A tyrosine on one helix of the target, a transcription initiation protein from Nocardioides, is the landmark of this site, and both CDR2 and CDR3 of the starting nanobody rest against it. Charged residues line the helical face, and a glycine-rich strand runs alongside, under CDR1.

Target sequence: MTDYIVLLLGDTEAWWDTPEEDKKATYAVHGHFTEELERRGHTIVGGAELPRASEAKSLAPHSDTVTDGPWTETAEQLGGYYEVRTDDLDDLMDVCKILSATGDAVEVHRKITGDGSSGEVAS

Starting nanobody: EVQLVESGGGLVQPGRSLTLSCAASGFYLGMYIVGWYRQAPGKQRELVAAILFSLIKYADSVKGRFTISRDNAKNSIYLQMNSLRPEDTALYYCAKAKGGSVDFELGEEDLYWGQGTQVTVSS

Predicted complex (target, then binder):
Amino acid sequence: MTDYIVLLLGDTEAWWDTPEEDKKATYAVHGHFTEELERRGHTIVGGAELPRASEAKSLAPHSDTVTDGPWTETAEQLGGYYEVRTDDLDDLMDVCKILSATGDAVEVHRKITGDGSSGEVAS
Amino acid sequence: EVQLVESGGGLVQPGRSLTLSCAASGFYLGMYIVGWYRQAPGKQRELVAAILFSLIKYADSVKGRFTISRDNAKNSIYLQMNSLRPEDTALYYCAKAKGGSVDFELGEEDLYWGQGTQVTVSS
């Protein structure tokens, strides 16, 4: 079993400006995603919905100055993430296709464990 | 296996406060409808408060007095109960939706349940 982080990148200001009633369709996509993960034997081990990216604090490389807002001025910023445990990345990516309906980009990274193994389950 | 363990109930005088806690295991709490239900003597279980992502629903009878919160790091939810009344006397249950529903109108058969914690409000 390997842990992955699934990043959701999008327009966080537009999302948080969305009325509560209009958010339900997007949350239903997330509900379908979590159901399908469970059904296929993947395990959600973490995650969070994040506030507006403008509420982030950042530091430039080699700087001791804290600034408000995200490090980069891109249109798409980190809005949330899942942590998923699985032994089948290809199937995880198939399930992640569900999230495309949110309008966010999805980026999936393998989490490096303390065991140092490549291609082996840590447990 | 989904487990929900409530704590914090007790006997209190009207007008006082209590905080209930629910520790969850076997699933990552932050991605599902989770919440508090209560059952007064001779009554059906009723929703008190529930949370899904940024969405929160309260029963009308507790709005302004009770606050649900979620701590994803501790995989726990809480119910802060202020201005307690005798009619708040009930067995309080923590509950988790079995699927990825975004509709807070769930039947008892669609929820996993804890064992409950008793709250008694009397002078």

All structures here are computer models, and the effects on binding are predicted from them, not measured. Numbering is sequential along each chain and follows no antibody scheme. Each design is compared with the parent sequence, the best one up to that point.

## Design 1: Y28→F

Binder Y28, in CDR1, lies along target I44, V45, G46 and G47 and hydrogen-bonds to the G47 backbone. With phenylalanine, predicted binding is essentially unchanged, and the parent sequence stays. The ring covers the same residues without the hydrogen bond, suggesting that the hydroxyl adds little.

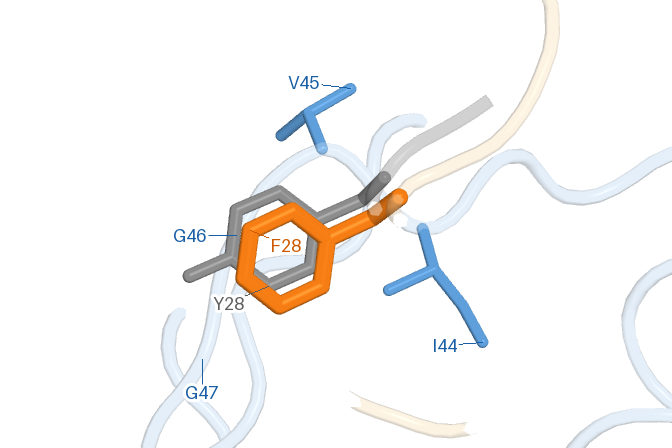
Y28→F beside target I44 to G47, with the old side chain gray, the new one orange and target residues blue. Each close-up shows one of several predicted models, with close polar atoms joined by dashes; some don't hold up in repeat predictions, and the text doesn't count them.

## Design 2: S54→G

In CDR2, S54 touches target W16 and hydrogen-bonds to Y27 and, through its own backbone, to E49. The glycine design ranks worse and is dropped. It has no reliable modelled structure, so contacts cannot explain the result.

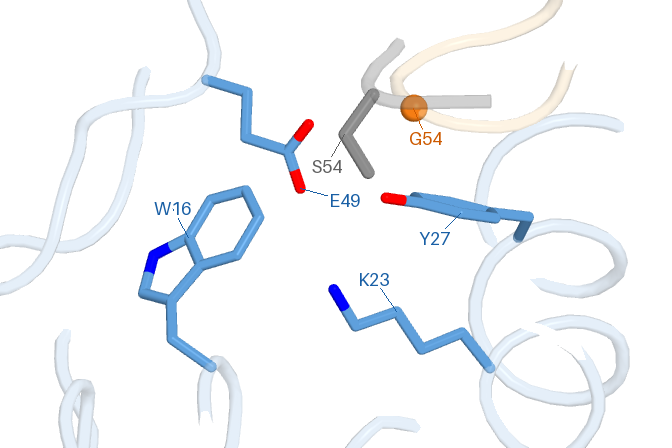
S54→G with target W16, K23, Y27 and E49.

## Design 3: V102→I

V102 of CDR3 rests on target Y27 and A28. Isoleucine ranks about the same and is not kept. It meets the same residues, so its extra carbon apparently finds nothing useful to fill.

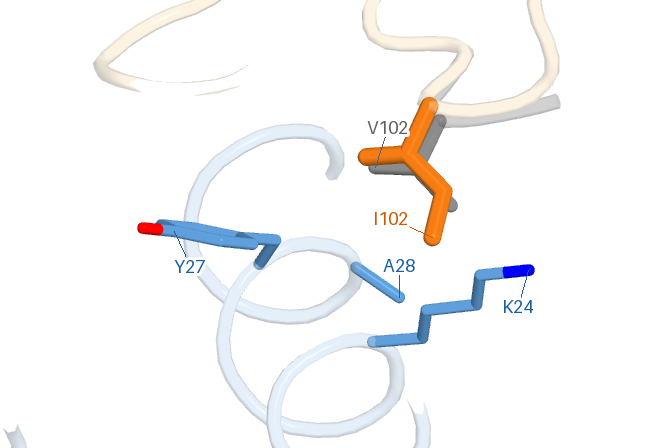
V102→I with target K24, Y27 and A28.

## Design 4: S54→W

Tryptophan replaces the small CDR2 serine that sits among target W16, Y27 and E49. Computed binding goes down, and serine stays. The model cannot place this binder with confidence, so crowding by the large ring is only a possibility.

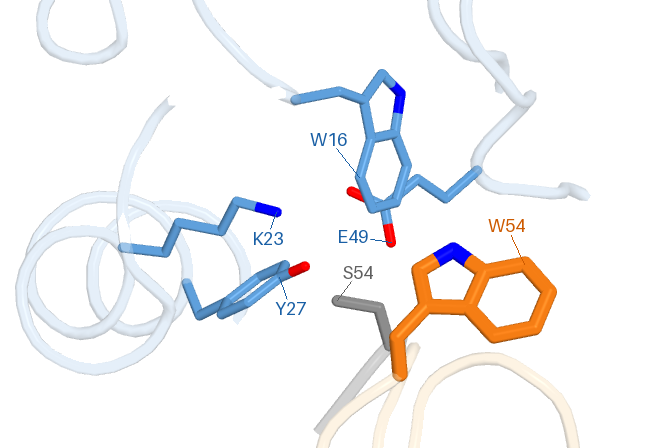
S54→W with target W16, K23, Y27 and E49.

## Design 5: Y32→R

Binder Y32, in CDR1, hydrogen-bonds to target E38. With arginine, predicted binding is stronger, and this design becomes the parent sequence. R32 forms a salt bridge with E38 and lies against target T34, hydrogen-bonding to its side chain and backbone. Binder L55 also gains contact with target K24. A long, positive side chain probably suits this spot because it pairs with the acid while reaching the neighbouring helical turn.

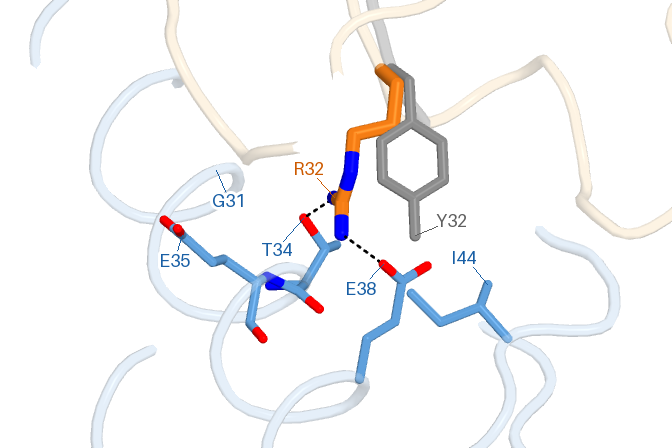
Y32→R with target T34, E35 and E38.

## Design 6: M31→T

M31 of CDR1 contacts target G47 and Y82. Threonine leaves the ranking about level, so methionine remains. The shorter residue keeps Y82 but loses G47, and binder L55 parts from target K24. These losses seem to cost little here.

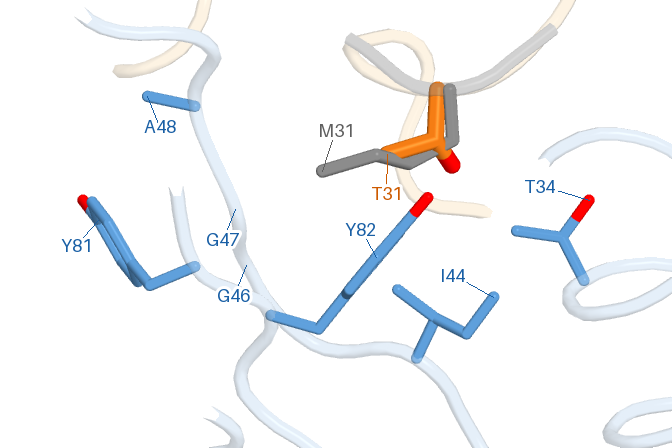
M31→T with target G47, A48 and Y82.

## Design 7: R32→Y and F53→M

This design reverts the CDR1 arginine that engages target T34 and E38, and puts methionine at CDR2 F53, which touches target Y27, H30 and E49. It ranks worse, and neither replacement is kept. Y32 touches T34 and hydrogen-bonds to E38 without a salt bridge, M53 loses E49, and binder M31 gains target A48. Given design 5, losing arginine probably contributes, but the effect of M53 cannot be separated out.

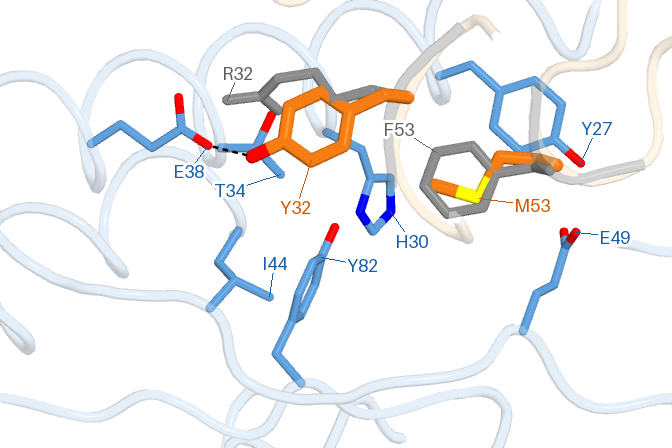
R32→Y and F53→M with target Y27, H30, T34, E38 and E49.

## Design 8: V102→T

Threonine, similar in shape but polar, replaces the CDR3 valine lying on target Y27 and A28. Computed binding goes up, and T102 joins R32 in the parent sequence. Those contacts persist, and the backbone of binder G100 gains a hydrogen bond to target E35. The benefit may come from a small adjustment of the loop, since the new hydroxyl shows no bond to the target.

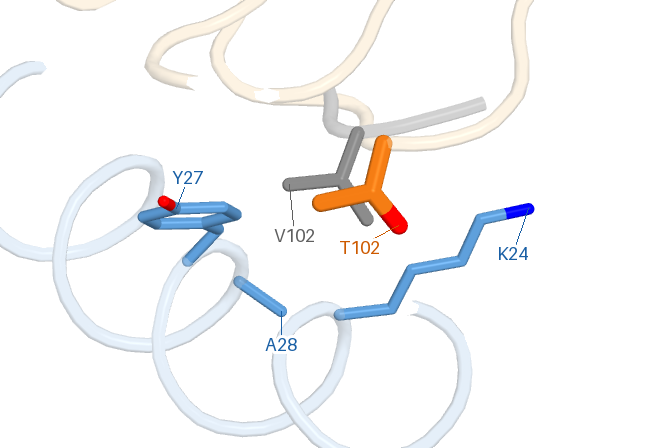
V102→T with target K24, Y27 and A28.

## Design 9: Y28→F

In the current parent sequence, binder Y28 touches target I44 and G46 and hydrogen-bonds to the G47 backbone. Phenylalanine now ranks better and is carried forward. Its ring spans I44 through G47, binder M31 reaches target A48, and framework N72 hydrogen-bonds to the G47 backbone. In design 1 this replacement adds no contacts, so its value seems to depend on how the rest of the binder seats CDR1.

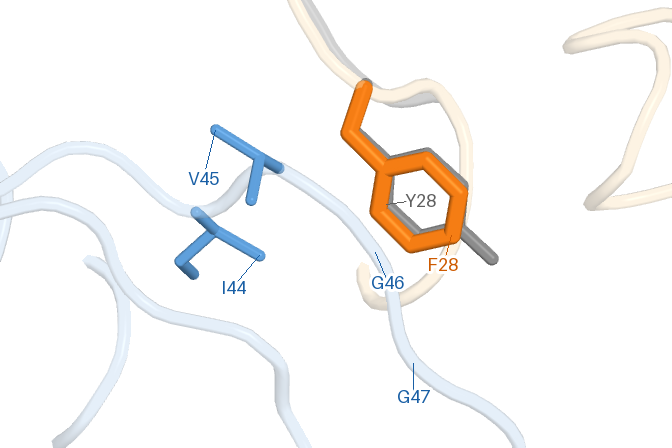
Y28→F with target I44, V45, G46 and G47.

## Design 10: T102→E

Glutamate replaces binder T102, which sits against target Y27 and A28. Predicted binding is far weaker, and threonine stays. E102 lies against target K24 and A25 instead, in a shifted pose. Binder L52 gains target Y27 and binder K96 pairs with target E35, but R32 loses a hydrogen bond to target T34, and S54 loses target W16 and its backbone bond to Y27. A long, charged residue probably fits this small patch poorly and unsettles the other loops.

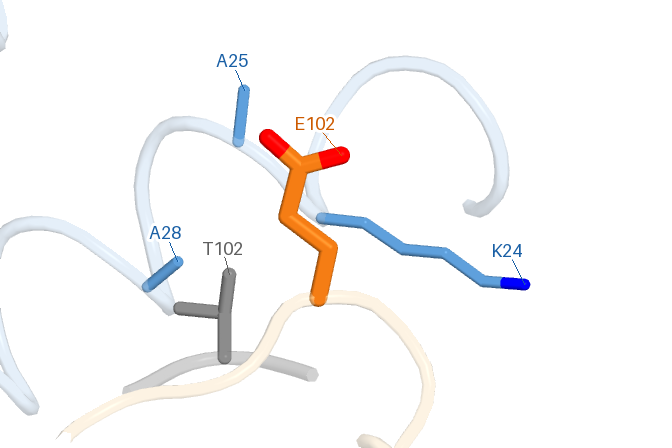
T102→E with target K24, A25 and A28, the old binder laid onto the new pose.

## Design 11: L55→D

L55 of CDR2 lies across target E20, K24 and Y27. The aspartate design ranks far worse and is discarded. D55 forms a salt bridge with K24 but sits near the negative E20, and binder S54 loses its backbone bond to Y27. Repulsion and lost nonpolar contact likely outweigh the new charge pair.

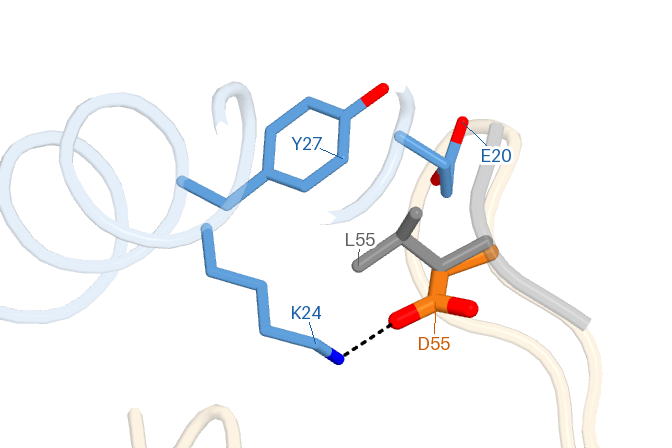
L55→D with target E20, K24 and Y27.

## Design 12: G100→R

G100, in CDR3, hydrogen-bonds through its backbone to target E35. With arginine, computed binding goes down sharply, so glycine is retained. R100 touches target G31, H32 and E35 and trades the backbone bond for a salt bridge to E35. Binder M31 gains target T34 but loses A48, and binder F28 loses target V45. The added bulk may lever CDR1 away from the strand, or the loop may need glycine's flexibility.

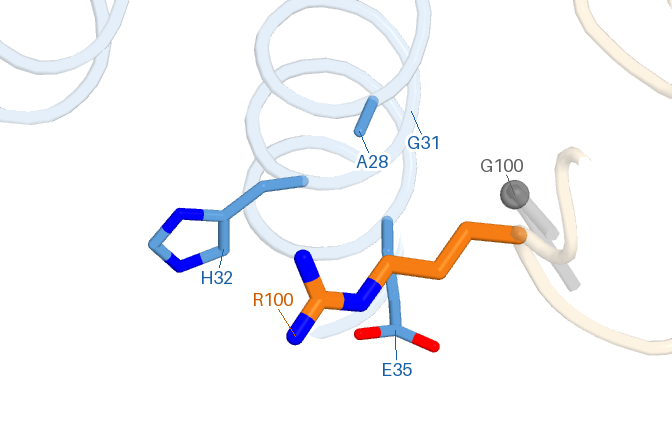
G100→R with target A28, G31, H32 and E35.

## Design 13: T102→I

Isoleucine takes the place of binder T102 over target Y27 and A28. This design ranks worse, leaving the parent sequence as it is. I102 adds contact with target K24, but binder L55 loses that residue, and the backbone bonds from S54 to target Y27 and from G100 to target E35 disappear. The result agrees with designs 3 and 8, and suggests that isoleucine does not support the arrangement reached with threonine.

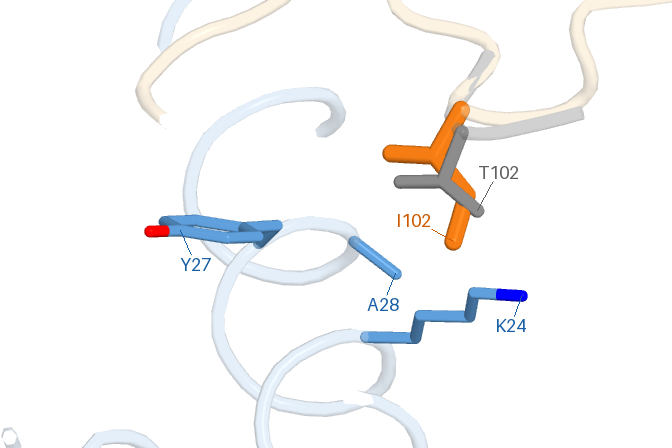
T102→I with target K24, Y27 and A28.

## Design 14: M31→F and T102→V

Phenylalanine replaces binder M31, which touches target G47, A48 and Y82, while valine returns at 102, over target Y27 and A28. Predicted binding is stronger, and both replacements enter the parent sequence. F31 keeps methionine's partners and adds target I44, V102 keeps threonine's, and binder F28 loses G47. An aromatic ring plausibly suits the flat, glycine-rich strand, but neither replacement is tested alone in this background, so the gain belongs to the pair.

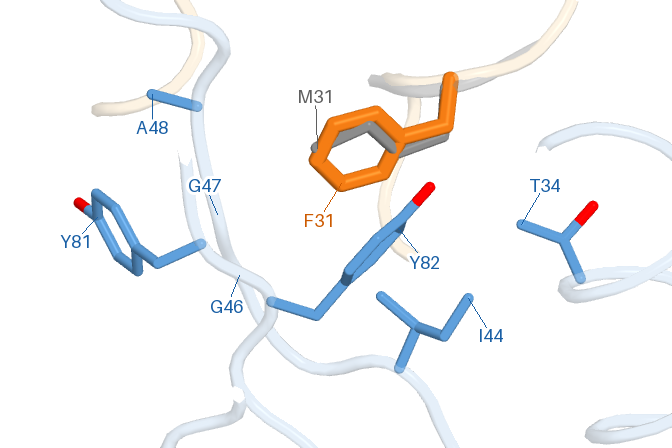
M31→F with target I44, G47, A48 and Y82.

## Design 15: S54→K

Binder S54 touches target W16, bonds through its backbone to Y27 and E49, and bonds through its hydroxyl to Y27. Lysine makes predicted binding much weaker and is not adopted. K54 keeps only the W16 contact, although binder F28 regains target G47. The lost hydrogen bonds are the likely cause, which would also fit the results for glycine and tryptophan.

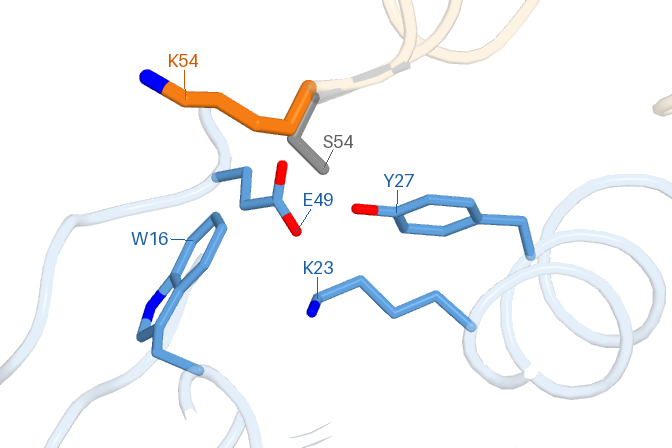
S54→K with target W16, K23, Y27 and E49.

## The resulting binder

Design 14 is the best overall. It carries Y28→F, M31→F and Y32→R, ranks far better than the starting nanobody, and has a confidently predicted interface.

Final sequence: EVQLVESGGGLVQPGRSLTLSCAASGFFLGFRIVGWYRQAPGKQRELVAAILFSLIKYADSVKGRFTISRDNAKNSIYLQMNSLRPEDTALYYCAKAKGGSVDFELGEEDLYWGQGTQVTVSS

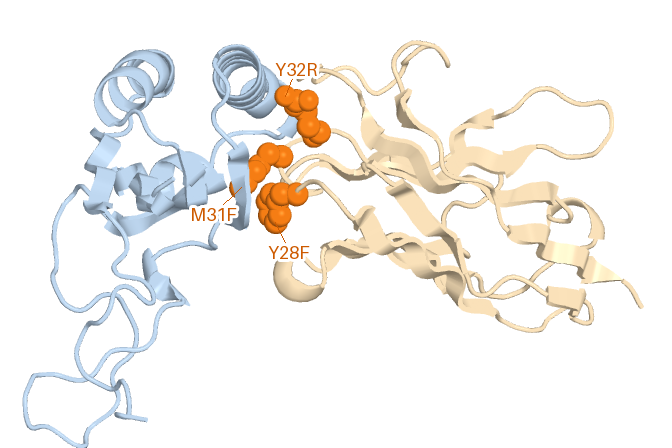
The final complex, with the target pale blue, the binder pale orange and side chains that differ from the start as orange spheres.

## What the target favors

In CDR1, the predictions favor nonpolar rings over the target strand from I44 to A48. Phenylalanine at binder position 28 helps in one of two backgrounds, and at 31, beside target Y82, it is supported only as part of a pair. Position 32 favors arginine, which engages target T34 and E38.

CDR2 holds target Y27 through the aromatic F53, the small, hydrogen-bonding S54 and the nonpolar L55, although F53 is never varied alone. In CDR3, the models favor glycine at 100, with its backbone bonded to target E35, and a compact branched residue, threonine or valine, at 102.

The predictions argue against glycine, tryptophan or lysine at 54, aspartate at 55, arginine at 100 and glutamate at 102, where isoleucine also trails threonine. A new salt bridge is not enough on this charged surface: it accompanies stronger predicted binding only where the surrounding packing and hydrogen bonds survive.